Interviewer: One glutamine on the target draws contacts from five binder residues in the starting model. The target is a carboxymuconolactone decarboxylase-like domain-containing protein, and the binder is a nanobody, a single antibody domain.
Target sequence: MTPDVPDRAALAQLAPRLARLAEETLFGDIWQRPTLSARERSLITLAILASLGWVQQLPWHIAFARQNGLSRDELEELFTHLAFYAGLPAAVTAVGYLPPREEVTPCR
Starting nanobody: QVQLVESGGGLVQPRGSLRLSCAASGFTVSSYNMSWYRQAPGKEREMVSTIRAYRGYTNYSDSVKGRFTISRDNAKNTVYLHMNSLKPEDTAVYYCNALMGSKEPWGQGTQVTVSS

Backbone model:
Amino acid sequence: MTPDVPDRAALAQLAPRLARLAEETLFGDIWQRPTLSARERSLITLAILASLGWVQQLPWHIAFARQNGLSRDELEELFTHLAFYAGLPAAVTAVGYLPPREEVTPCR
Amino acid sequence: QVQLVESGGGLVQPRGSLRLSCAASGFTVSSYNMSWYRQAPGKEREMVSTIRAYRGYTNYSDSVKGRFTISRDNAKNTVYLHMNSLKPEDTAVYYCNALMGSKEPWGQGTQVTVSS
Repeated sequence: MTPDVPDRAALAQLAPRLARLAEETLFGDIWQRPTLSARERSLITLAILASLGWVQQLPWHIAFARQNGLSRDELEELFTHLAFYAGLPAAVTAVGYLPPREEVTPCR
Repeated sequence: QVQLVESGGGLVQPRGSLRLSCAASGFTVSSYNMSWYRQAPGKEREMVSTIRAYRGYTNYSDSVKGRFTISRDNAKNTVYLHMNSLKPEDTAVYYCNALMGSKEPWGQGTQVTVSS
């Protein structure tokens, strides 16, 4: 059983100053700057997390990337591309966190 | 127990309107990013709209921008999707979800059908 990353409410209770920095500076300032879109920032963030092996952070950031307009196919492509720069094991590990292809797969 | 229940779907004519509701229990909707997704037959589930915990910032897919509005009512612990100017391409099952750390609970979905 892998321990879960604290969600927003849990982090605010465990470490209120860290939670404020994440909400106000990271997500409220950096992620809001228009020079890179939220979509582009998600691609960068996921590539870093996967390459450095911070795999417990991947589920939240994969979901957030979808909220920022990235499709499952685009995320799969990101991790496939990553294999050639950070290694096949990092890419395969990251692909394991993608949701299944269930709803598009009645390929007969 | 965390639960999301969508409602408000139905059959509607083109250019019509619907309001979808997502009633949440077991958590506070303002504490998490809440999203609407949709899935048409033979297609991937796609993001429609998100309302963020942080200050209620909203985001919309390009295909619905200007036509759909996401909102939340914290007193009712409910998230809404107001859909206007509906098109046949909007026909799908609409799902609500919450981004809760590493977990992403989903509702069972509500069918929206826009007649052609």
Which glutamine is it, and what surrounds it?

Designer: It is target Gln67, counting straight along the chain, as for every residue here, not by an antibody scheme. Binder Asn33, Ser35 and Asn59 hydrogen-bond to it, while Met47 and Thr50 pack against it. Nearby, binder Leu99 sits on target Trp60, Ala63 and Phe64. No experiment stands behind any of this: the structures and the effects on binding are all a model's predictions.

Interviewer: Take T50Q/E104W first. What are those residues doing?

Designer: Binder Thr50, in CDR2, packs on target Gln67, and Glu104, in CDR3, skims Ala63 and Arg66. The mutant underperforms the starting design in silico by a wide margin, so the start remains the incumbent. The model finds no trustworthy placement, leaving no new contacts to read. Both new side chains are larger, so crowding is a possible reason, but the pair doesn't say which matters.

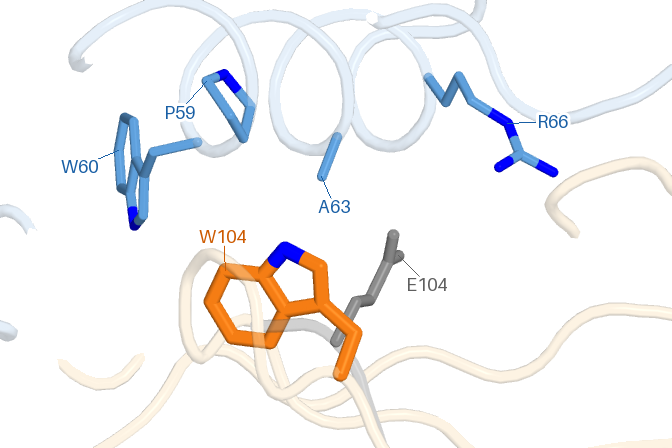
E104W laid onto the earlier design's pose, with the old side chain gray, the new one orange, and target Pro59, Trp60, Ala63 and Arg66 blue. Here and below, any dashes link polar atoms that lie close in one sampled model; only those that persist from model to model count as bonds in the text.

Interviewer: And S30R/N33T, both in CDR1?

Designer: Ser30 lies lightly against target Arg8, and Asn33 hydrogen-bonds to Gln67. The modelled interface deteriorates badly, and the incumbent stays. Again no dependable pose emerges. S30R would set a positive charge near the positive Arg8, a plausible source of repulsion, though N33T could be equally to blame.

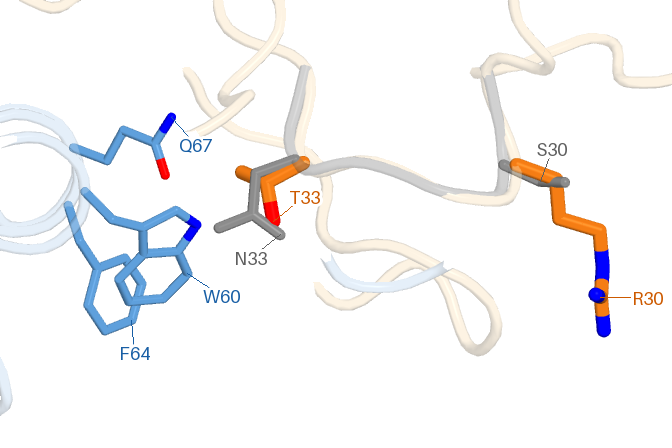
N33T and S30R laid onto the earlier design's pose, with target Trp60, Phe64 and Gln67.

Interviewer: What about S31F/S102R?

Designer: Ser31, in CDR1, brushes target Arg8. Ser102, in CDR3, hydrogen-bonds to Asp4 and packs on Pro59. The modelled interaction gets much weaker, and the incumbent is unchanged. With no reliable pose, the cause stays open: an arginine near Asp4 looks favorable by charge, so charge alone doesn't account for it.

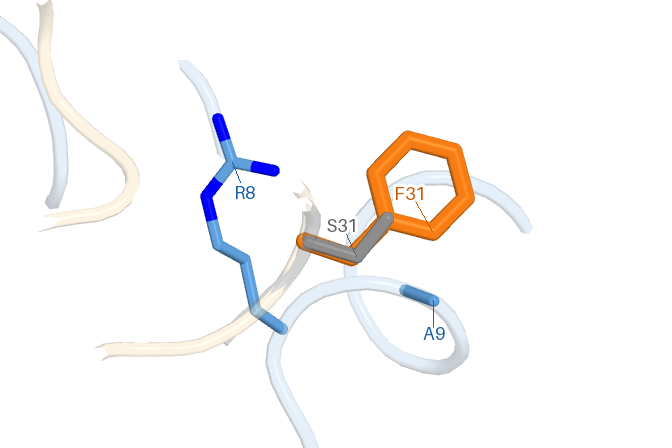
S31F laid onto the earlier design's pose, with target Arg8 and Ala9.

Interviewer: Next, N33E/Y54H.

Designer: Asn33 holds its hydrogen bond to target Gln67, while Tyr54, in CDR2, packs on Glu23, Glu24 and Gly28. Far behind the incumbent, this mutant underperforms in silico and is dropped. The model can't place it with confidence. N33E swaps a neutral amide for a negative charge, which may suit the spot poorly, but Y54H changes at the same time.

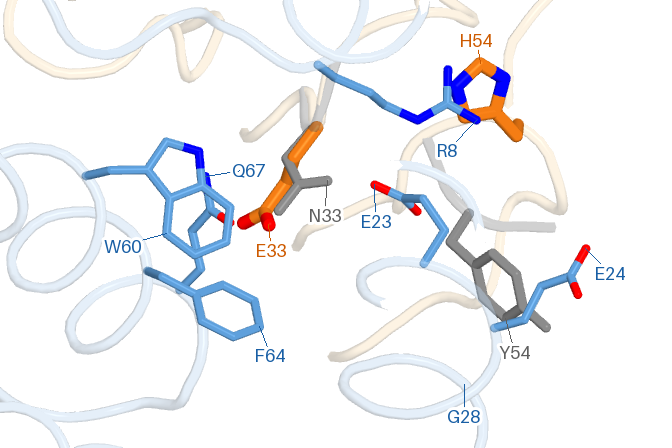
Y54H and N33E laid onto the earlier design's pose, with target Arg8, Glu23, Glu24, Gly28, Trp60, Phe64 and Gln67.

Interviewer: Then R52Q/S102N. What do the old residues touch?

Designer: Arg52, in CDR2, packs on target Phe27 and Phe64; Ser102 hydrogen-bonds to Asp4 and packs on Pro59. This mutant outperforms the incumbent in silico, so both substitutions carry forward. Gln52 keeps Phe64 but loses Phe27, and Asn102 keeps Pro59 but loses the Asp4 bond. Elsewhere, binder Gln39 now hydrogen-bonds to target Glu102, and the backbone of binder Arg45 to target Arg66. One inference is that neutral glutamine sits more easily beside an aromatic ring than charged arginine does; the share owed to S102N is unknown.

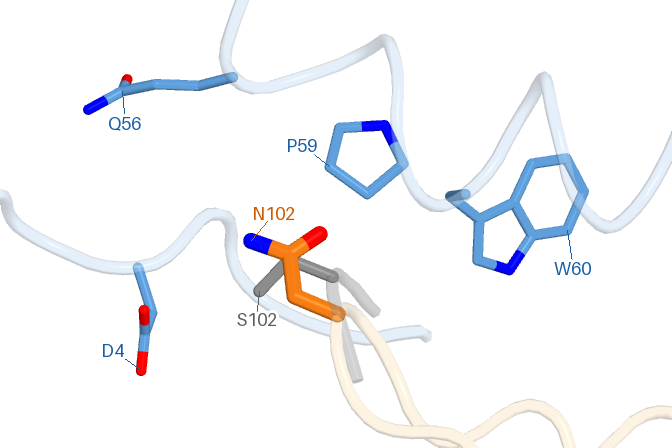
S102N, with target Asp4, Gln56, Pro59 and Trp60.

Interviewer: On that new incumbent, what does Q52M/E104Q do?

Designer: Gln52 packs on target Phe64, and Glu104 grazes Ala63. The modelled interface deteriorates, clearly though not drastically, and the incumbent holds. Met52 still packs on Phe64, and Gln104 now packs on Ala63. Binder Met47 loses Arg66, but Tyr54 regains Glu24, and the backbones of binder Gly42 and target Thr105 form a hydrogen bond. These contacts don't explain the decline.

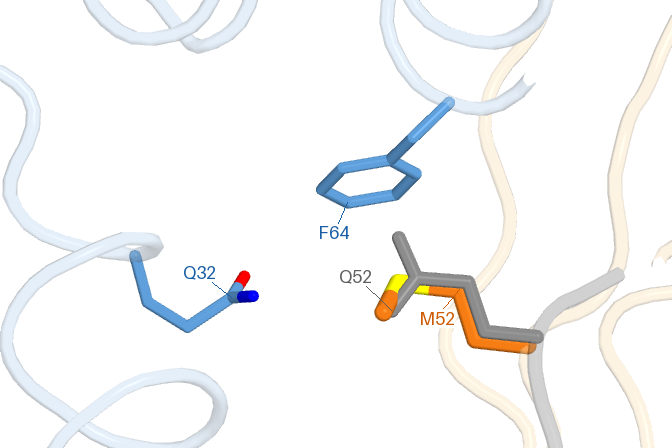
Q52M, with target Gln32 and Phe64.

Interviewer: S30V/N59E?

Designer: Ser30 lightly touches target Arg8, and the side chain of Asn59, in CDR2, hydrogen-bonds to the backbone of Gln67. In silico the mutant underperforms the incumbent, which stays. Val30 has no steady contact, and Glu59 only skims Gln67. Binder Asn33 gains a hydrogen bond to Arg8 and Tyr57 one to the backbone of Gly28, while Gln39 loses Glu102. The missing Asn59 bond probably costs more than those gains return.

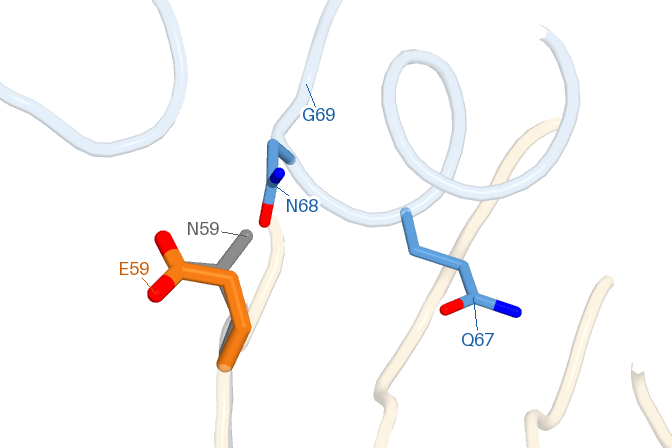
N59E, with target Gln67, Asn68 and Gly69.

Interviewer: Position 59 again, with N59Y/N102L.

Designer: Asn59 makes that same bond to the backbone of target Gln67, and Asn102 packs on Pro59. The modelled interaction gets far weaker, leaving the incumbent in place. No credible pose comes back. Both substitutions remove an amide, so lost polar contacts are a reasonable suspicion, with no way to divide the blame.

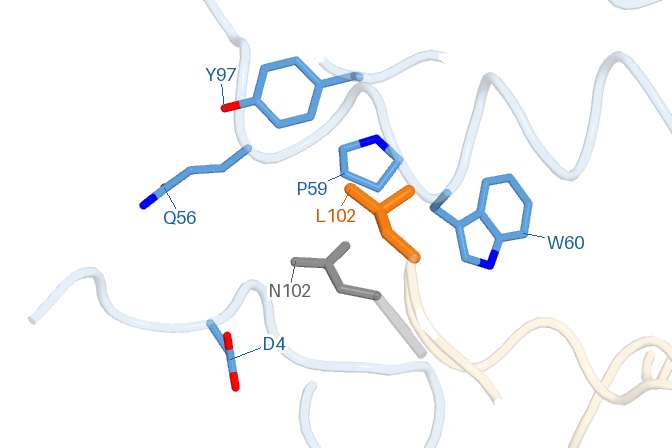
N102L laid onto the earlier design's pose, with target Asp4, Gln56, Pro59, Trp60 and Tyr97.

Interviewer: How does S35N/L99V fare?

Designer: Ser35, in CDR1, hydrogen-bonds to target Gln67, and Leu99, in CDR3, packs on Trp60 and Ala63. The modelled interface worsens severely, and the incumbent stands. The model commits to no pose. S35N is bulkier and L99V smaller, so either could upset the fit.

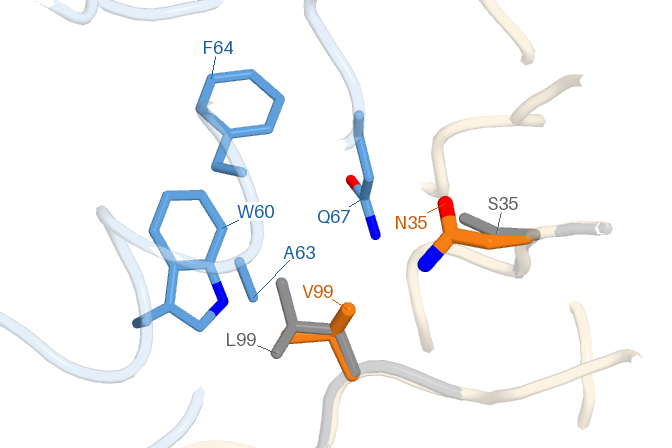
L99V and S35N laid onto the earlier design's pose, with target Trp60, Ala63, Phe64 and Gln67.

Interviewer: And S35P/Y57K?

Designer: Ser35 hydrogen-bonds to target Gln67; Tyr57, in CDR2, packs on Gln32. Measured against the incumbent, the mutant underperforms heavily in silico and is set aside. Its placement is too uncertain to interpret. Proline lacks serine's hydroxyl and lysine lacks tyrosine's ring, so either loss could contribute.

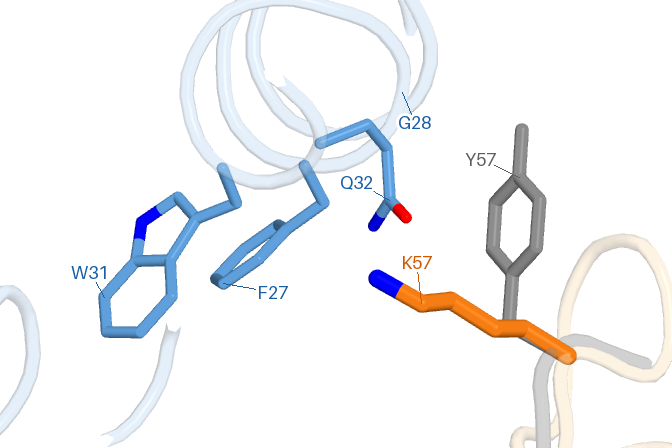
Y57K laid onto the earlier design's pose, with target Phe27, Gly28, Trp31 and Gln32.

Interviewer: Now S31Y/G101S.

Designer: Ser31 brushes target Arg8, and Gly101, in CDR3, barely reaches Asp7 and Trp60. The modelled interaction gets stronger, and both substitutions join the incumbent. Ser101 packs on Val5 and Asp7, and its side chain hydrogen-bonds to the backbone of Pro6 and Asp7. Asn102 gains Asp4 and a bond to the backbone of Val5, whereas Tyr31 merely skims Arg8 and Ala9. Binder Gln39 loses Glu102. The likeliest help is serine's hydroxyl, which glycine lacks.

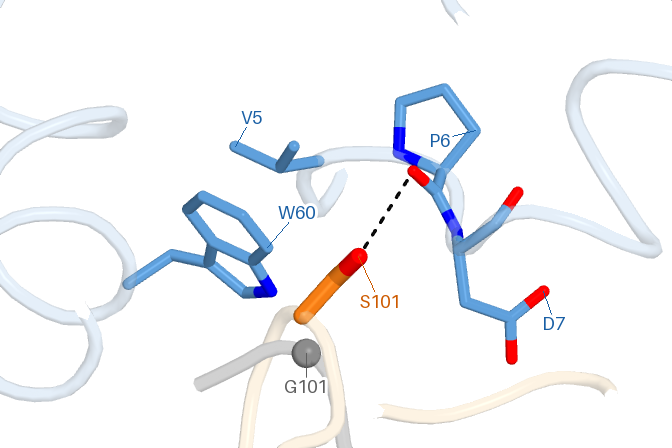
G101S, with target Val5, Pro6, Asp7 and Trp60.

Interviewer: Both positions change again in Y31I/S101K.

Designer: Tyr31 lightly touches target Arg8 and Ala9, and Ser101 has the packing and bonds just described. The modelled interface deteriorates sharply, so the incumbent keeps Tyr31 and Ser101. Lys101 packs on Asp7 but makes neither backbone bond; Ile31 just grazes Arg8. Binder Tyr32 also loses Asp7, and Asn102 loses Asp4. Lysine's charge suits Asp7, but apparently doesn't repay the lost contacts.

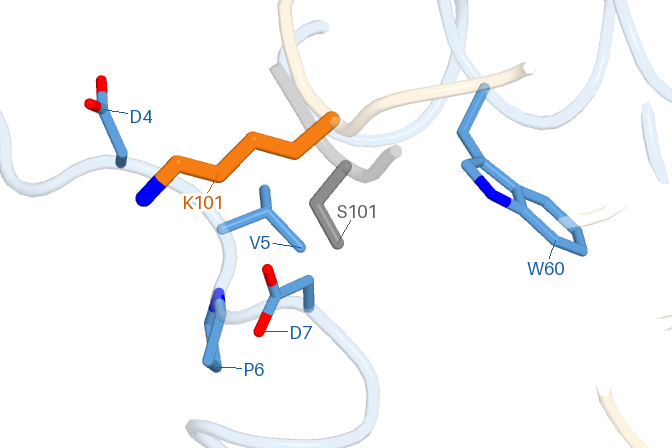
S101K, with target Asp4, Val5, Pro6, Asp7 and Trp60.

Interviewer: What about R55N/Y57L in CDR2?

Designer: Arg55 skims target Glu24 and Gly28. Tyr57 packs on Gly28 and Gln32, and its side chain hydrogen-bonds to the backbone of Gly28. The mutant falls far short of the incumbent in silico and isn't kept. Leu57 packs on Gln32 alone, while Asn55 lightly touches Glu23, Phe27 and Gly28. Leucine can't replace tyrosine's hydrogen bond, a probable part of the loss.

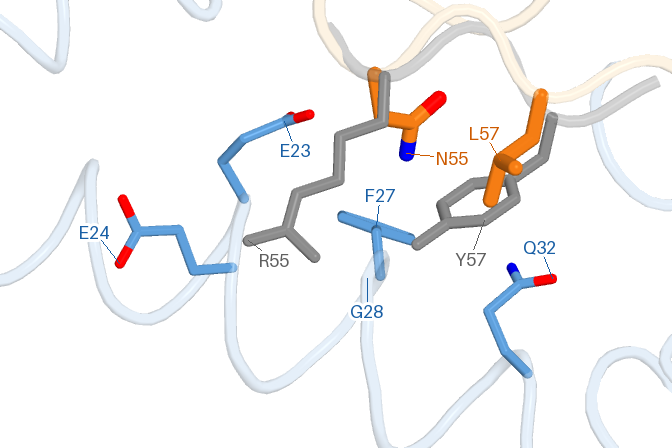
Y57L and R55N, with target Glu23, Glu24, Phe27, Gly28 and Gln32.

Interviewer: Y54R/N102D?

Designer: Tyr54 packs on target Glu23; Asn102 packs on Asp4 and hydrogen-bonds to the backbone of Val5. The modelled interaction becomes much weaker, and the incumbent survives. Arg54 still packs on Glu23, but Asp102 has no lasting contact, and Ser101 loses its bond to Pro6. Repulsion between Asp102 and target Asp4 would fit.

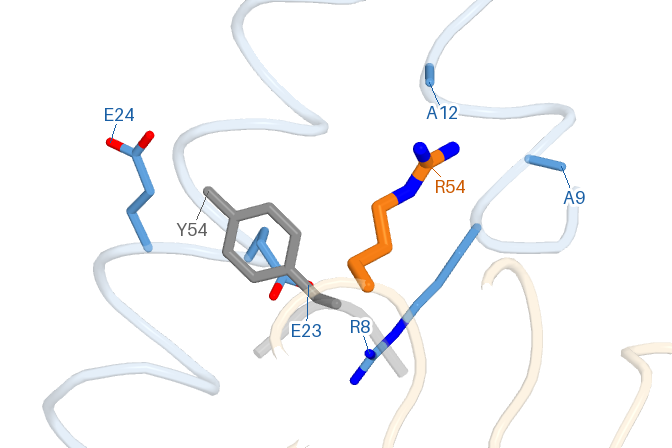
Y54R, with target Arg8, Ala9, Ala12, Glu23 and Glu24.

Interviewer: Next is Y31E/Y54G.

Designer: Tyr31 only skims target Arg8 and Ala9, and Tyr54 packs on Glu23. In silico the mutant outperforms the incumbent, and both substitutions carry forward. Glu31 forms a salt bridge with Arg8, while Gly54 barely meets Arg8 and Glu23. Opposite charges at position 31 offer a sensible reason; what Y54G adds or costs isn't isolated.

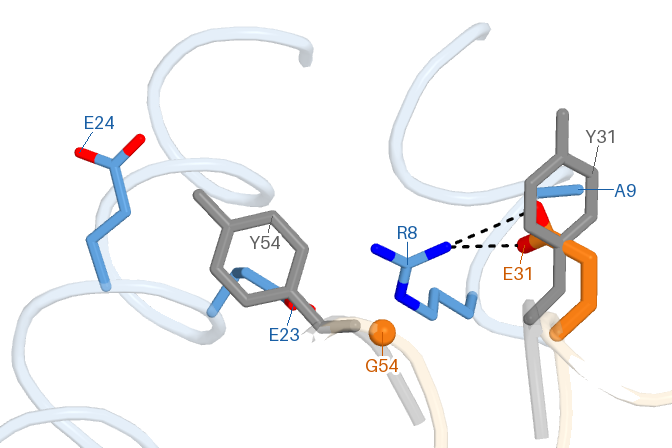
Y54G and Y31E, with target Arg8, Ala9, Glu23 and Glu24.

Interviewer: And the conservative-looking Y57F/L99I?

Designer: Tyr57 packs on target Gly28 and Gln32 and bonds to the backbone of Gly28; Leu99 packs on Trp60, Ala63 and Phe64. The modelled interface deteriorates, and the incumbent remains. Phe57 keeps the packing but not the bond. Ile99 keeps its contacts and adds Gln67, and binder Glu104 gains a salt bridge with Arg66, yet Asn102 loses its bond to Val5. The missing hydroxyl at 57 is a likely contributor.

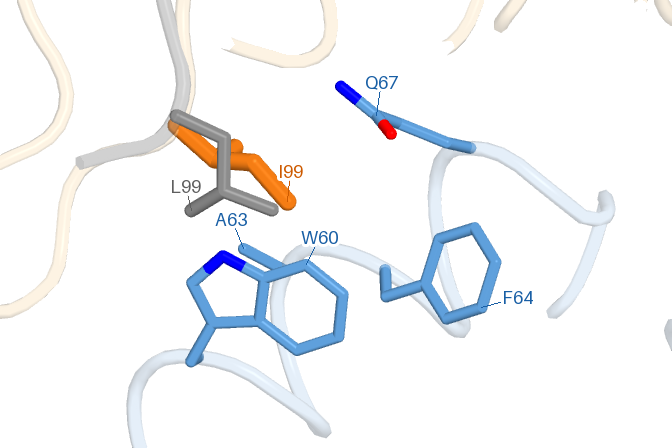
L99I, with target Trp60, Ala63, Phe64 and Gln67.

Interviewer: T50L/L99V?

Designer: Thr50 packs on target Gln67, and Leu99 on Trp60, Ala63 and Phe64. The mutant underperforms the incumbent in silico by a large margin and is rejected. The whole pose shifts: Leu50 stays on Gln67, but Val99 touches only Ala63 and Gln67. Binder Tyr32 loses Asp7, and Asn59 its bond to Gln67. Valine's smaller side chain may fill the Trp60 and Phe64 surface less well, though T50L is a second suspect.

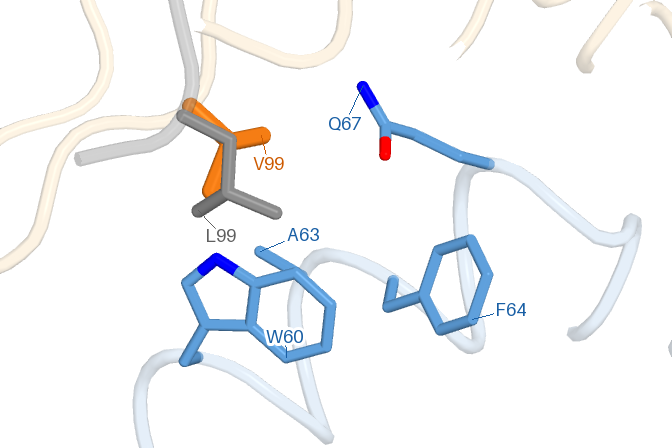
L99V, with target Trp60, Ala63, Phe64 and Gln67.

Interviewer: Where does that leave the design?

Designer: The overall best is the incumbent carrying S31E, R52Q, Y54G, G101S and S102N relative to the start. It far outperforms the starting design in silico, with a confidently modelled interface.
Final nanobody: QVQLVESGGGLVQPRGSLRLSCAASGFTVSEYNMSWYRQAPGKEREMVSTIQAGRGYTNYSDSVKGRFTISRDNAKNTVYLHMNSLKPEDTAVYYCNALMSNKEPWGQGTQVTVSS

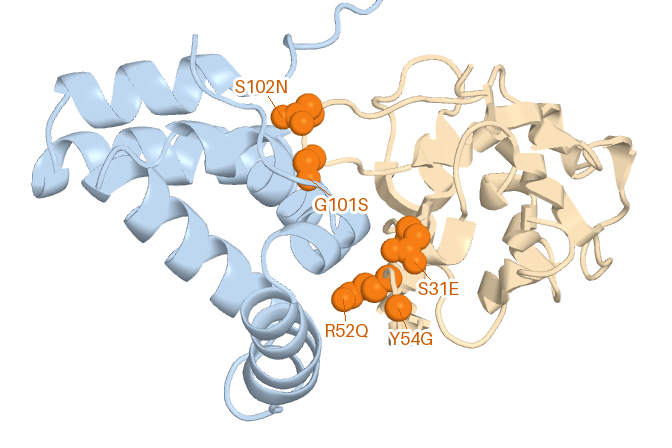
The whole final complex, with the target pale blue, the binder pale orange, and the side chains that differ from the start shown as orange spheres.

Interviewer: So what does this target want from a binder?

Designer: Around target Gln67, the predictions favor small polar side chains: Asn33, Ser35 and Asn59 for hydrogen bonds, with compact Thr50 beside them. Every replacement tried at these four positions sits in a losing pair, so the pattern is consistent, but no single substitution is proven harmful. On Trp60, Ala63 and Phe64 they favor Leu99; valine and isoleucine both appear only in weaker mutants.

Tyr57 seems to need both its ring and its hydroxyl, for packing on Gln32 and bonding to Gly28. Along Asp4 to Asp7, the favored pair is Ser101 and Asn102, small or neutral polar residues that reach the backbone. The predictions advise against lysine at 101 and against arginine, leucine or aspartate at 102, again with partner changes clouding the blame.

Facing Arg8, an acid at 31 is favored. At 52, neutral glutamine does better than arginine or methionine in the pairs tried, and glycine is accepted at 54. Whether the final nanobody really binds remains unknown.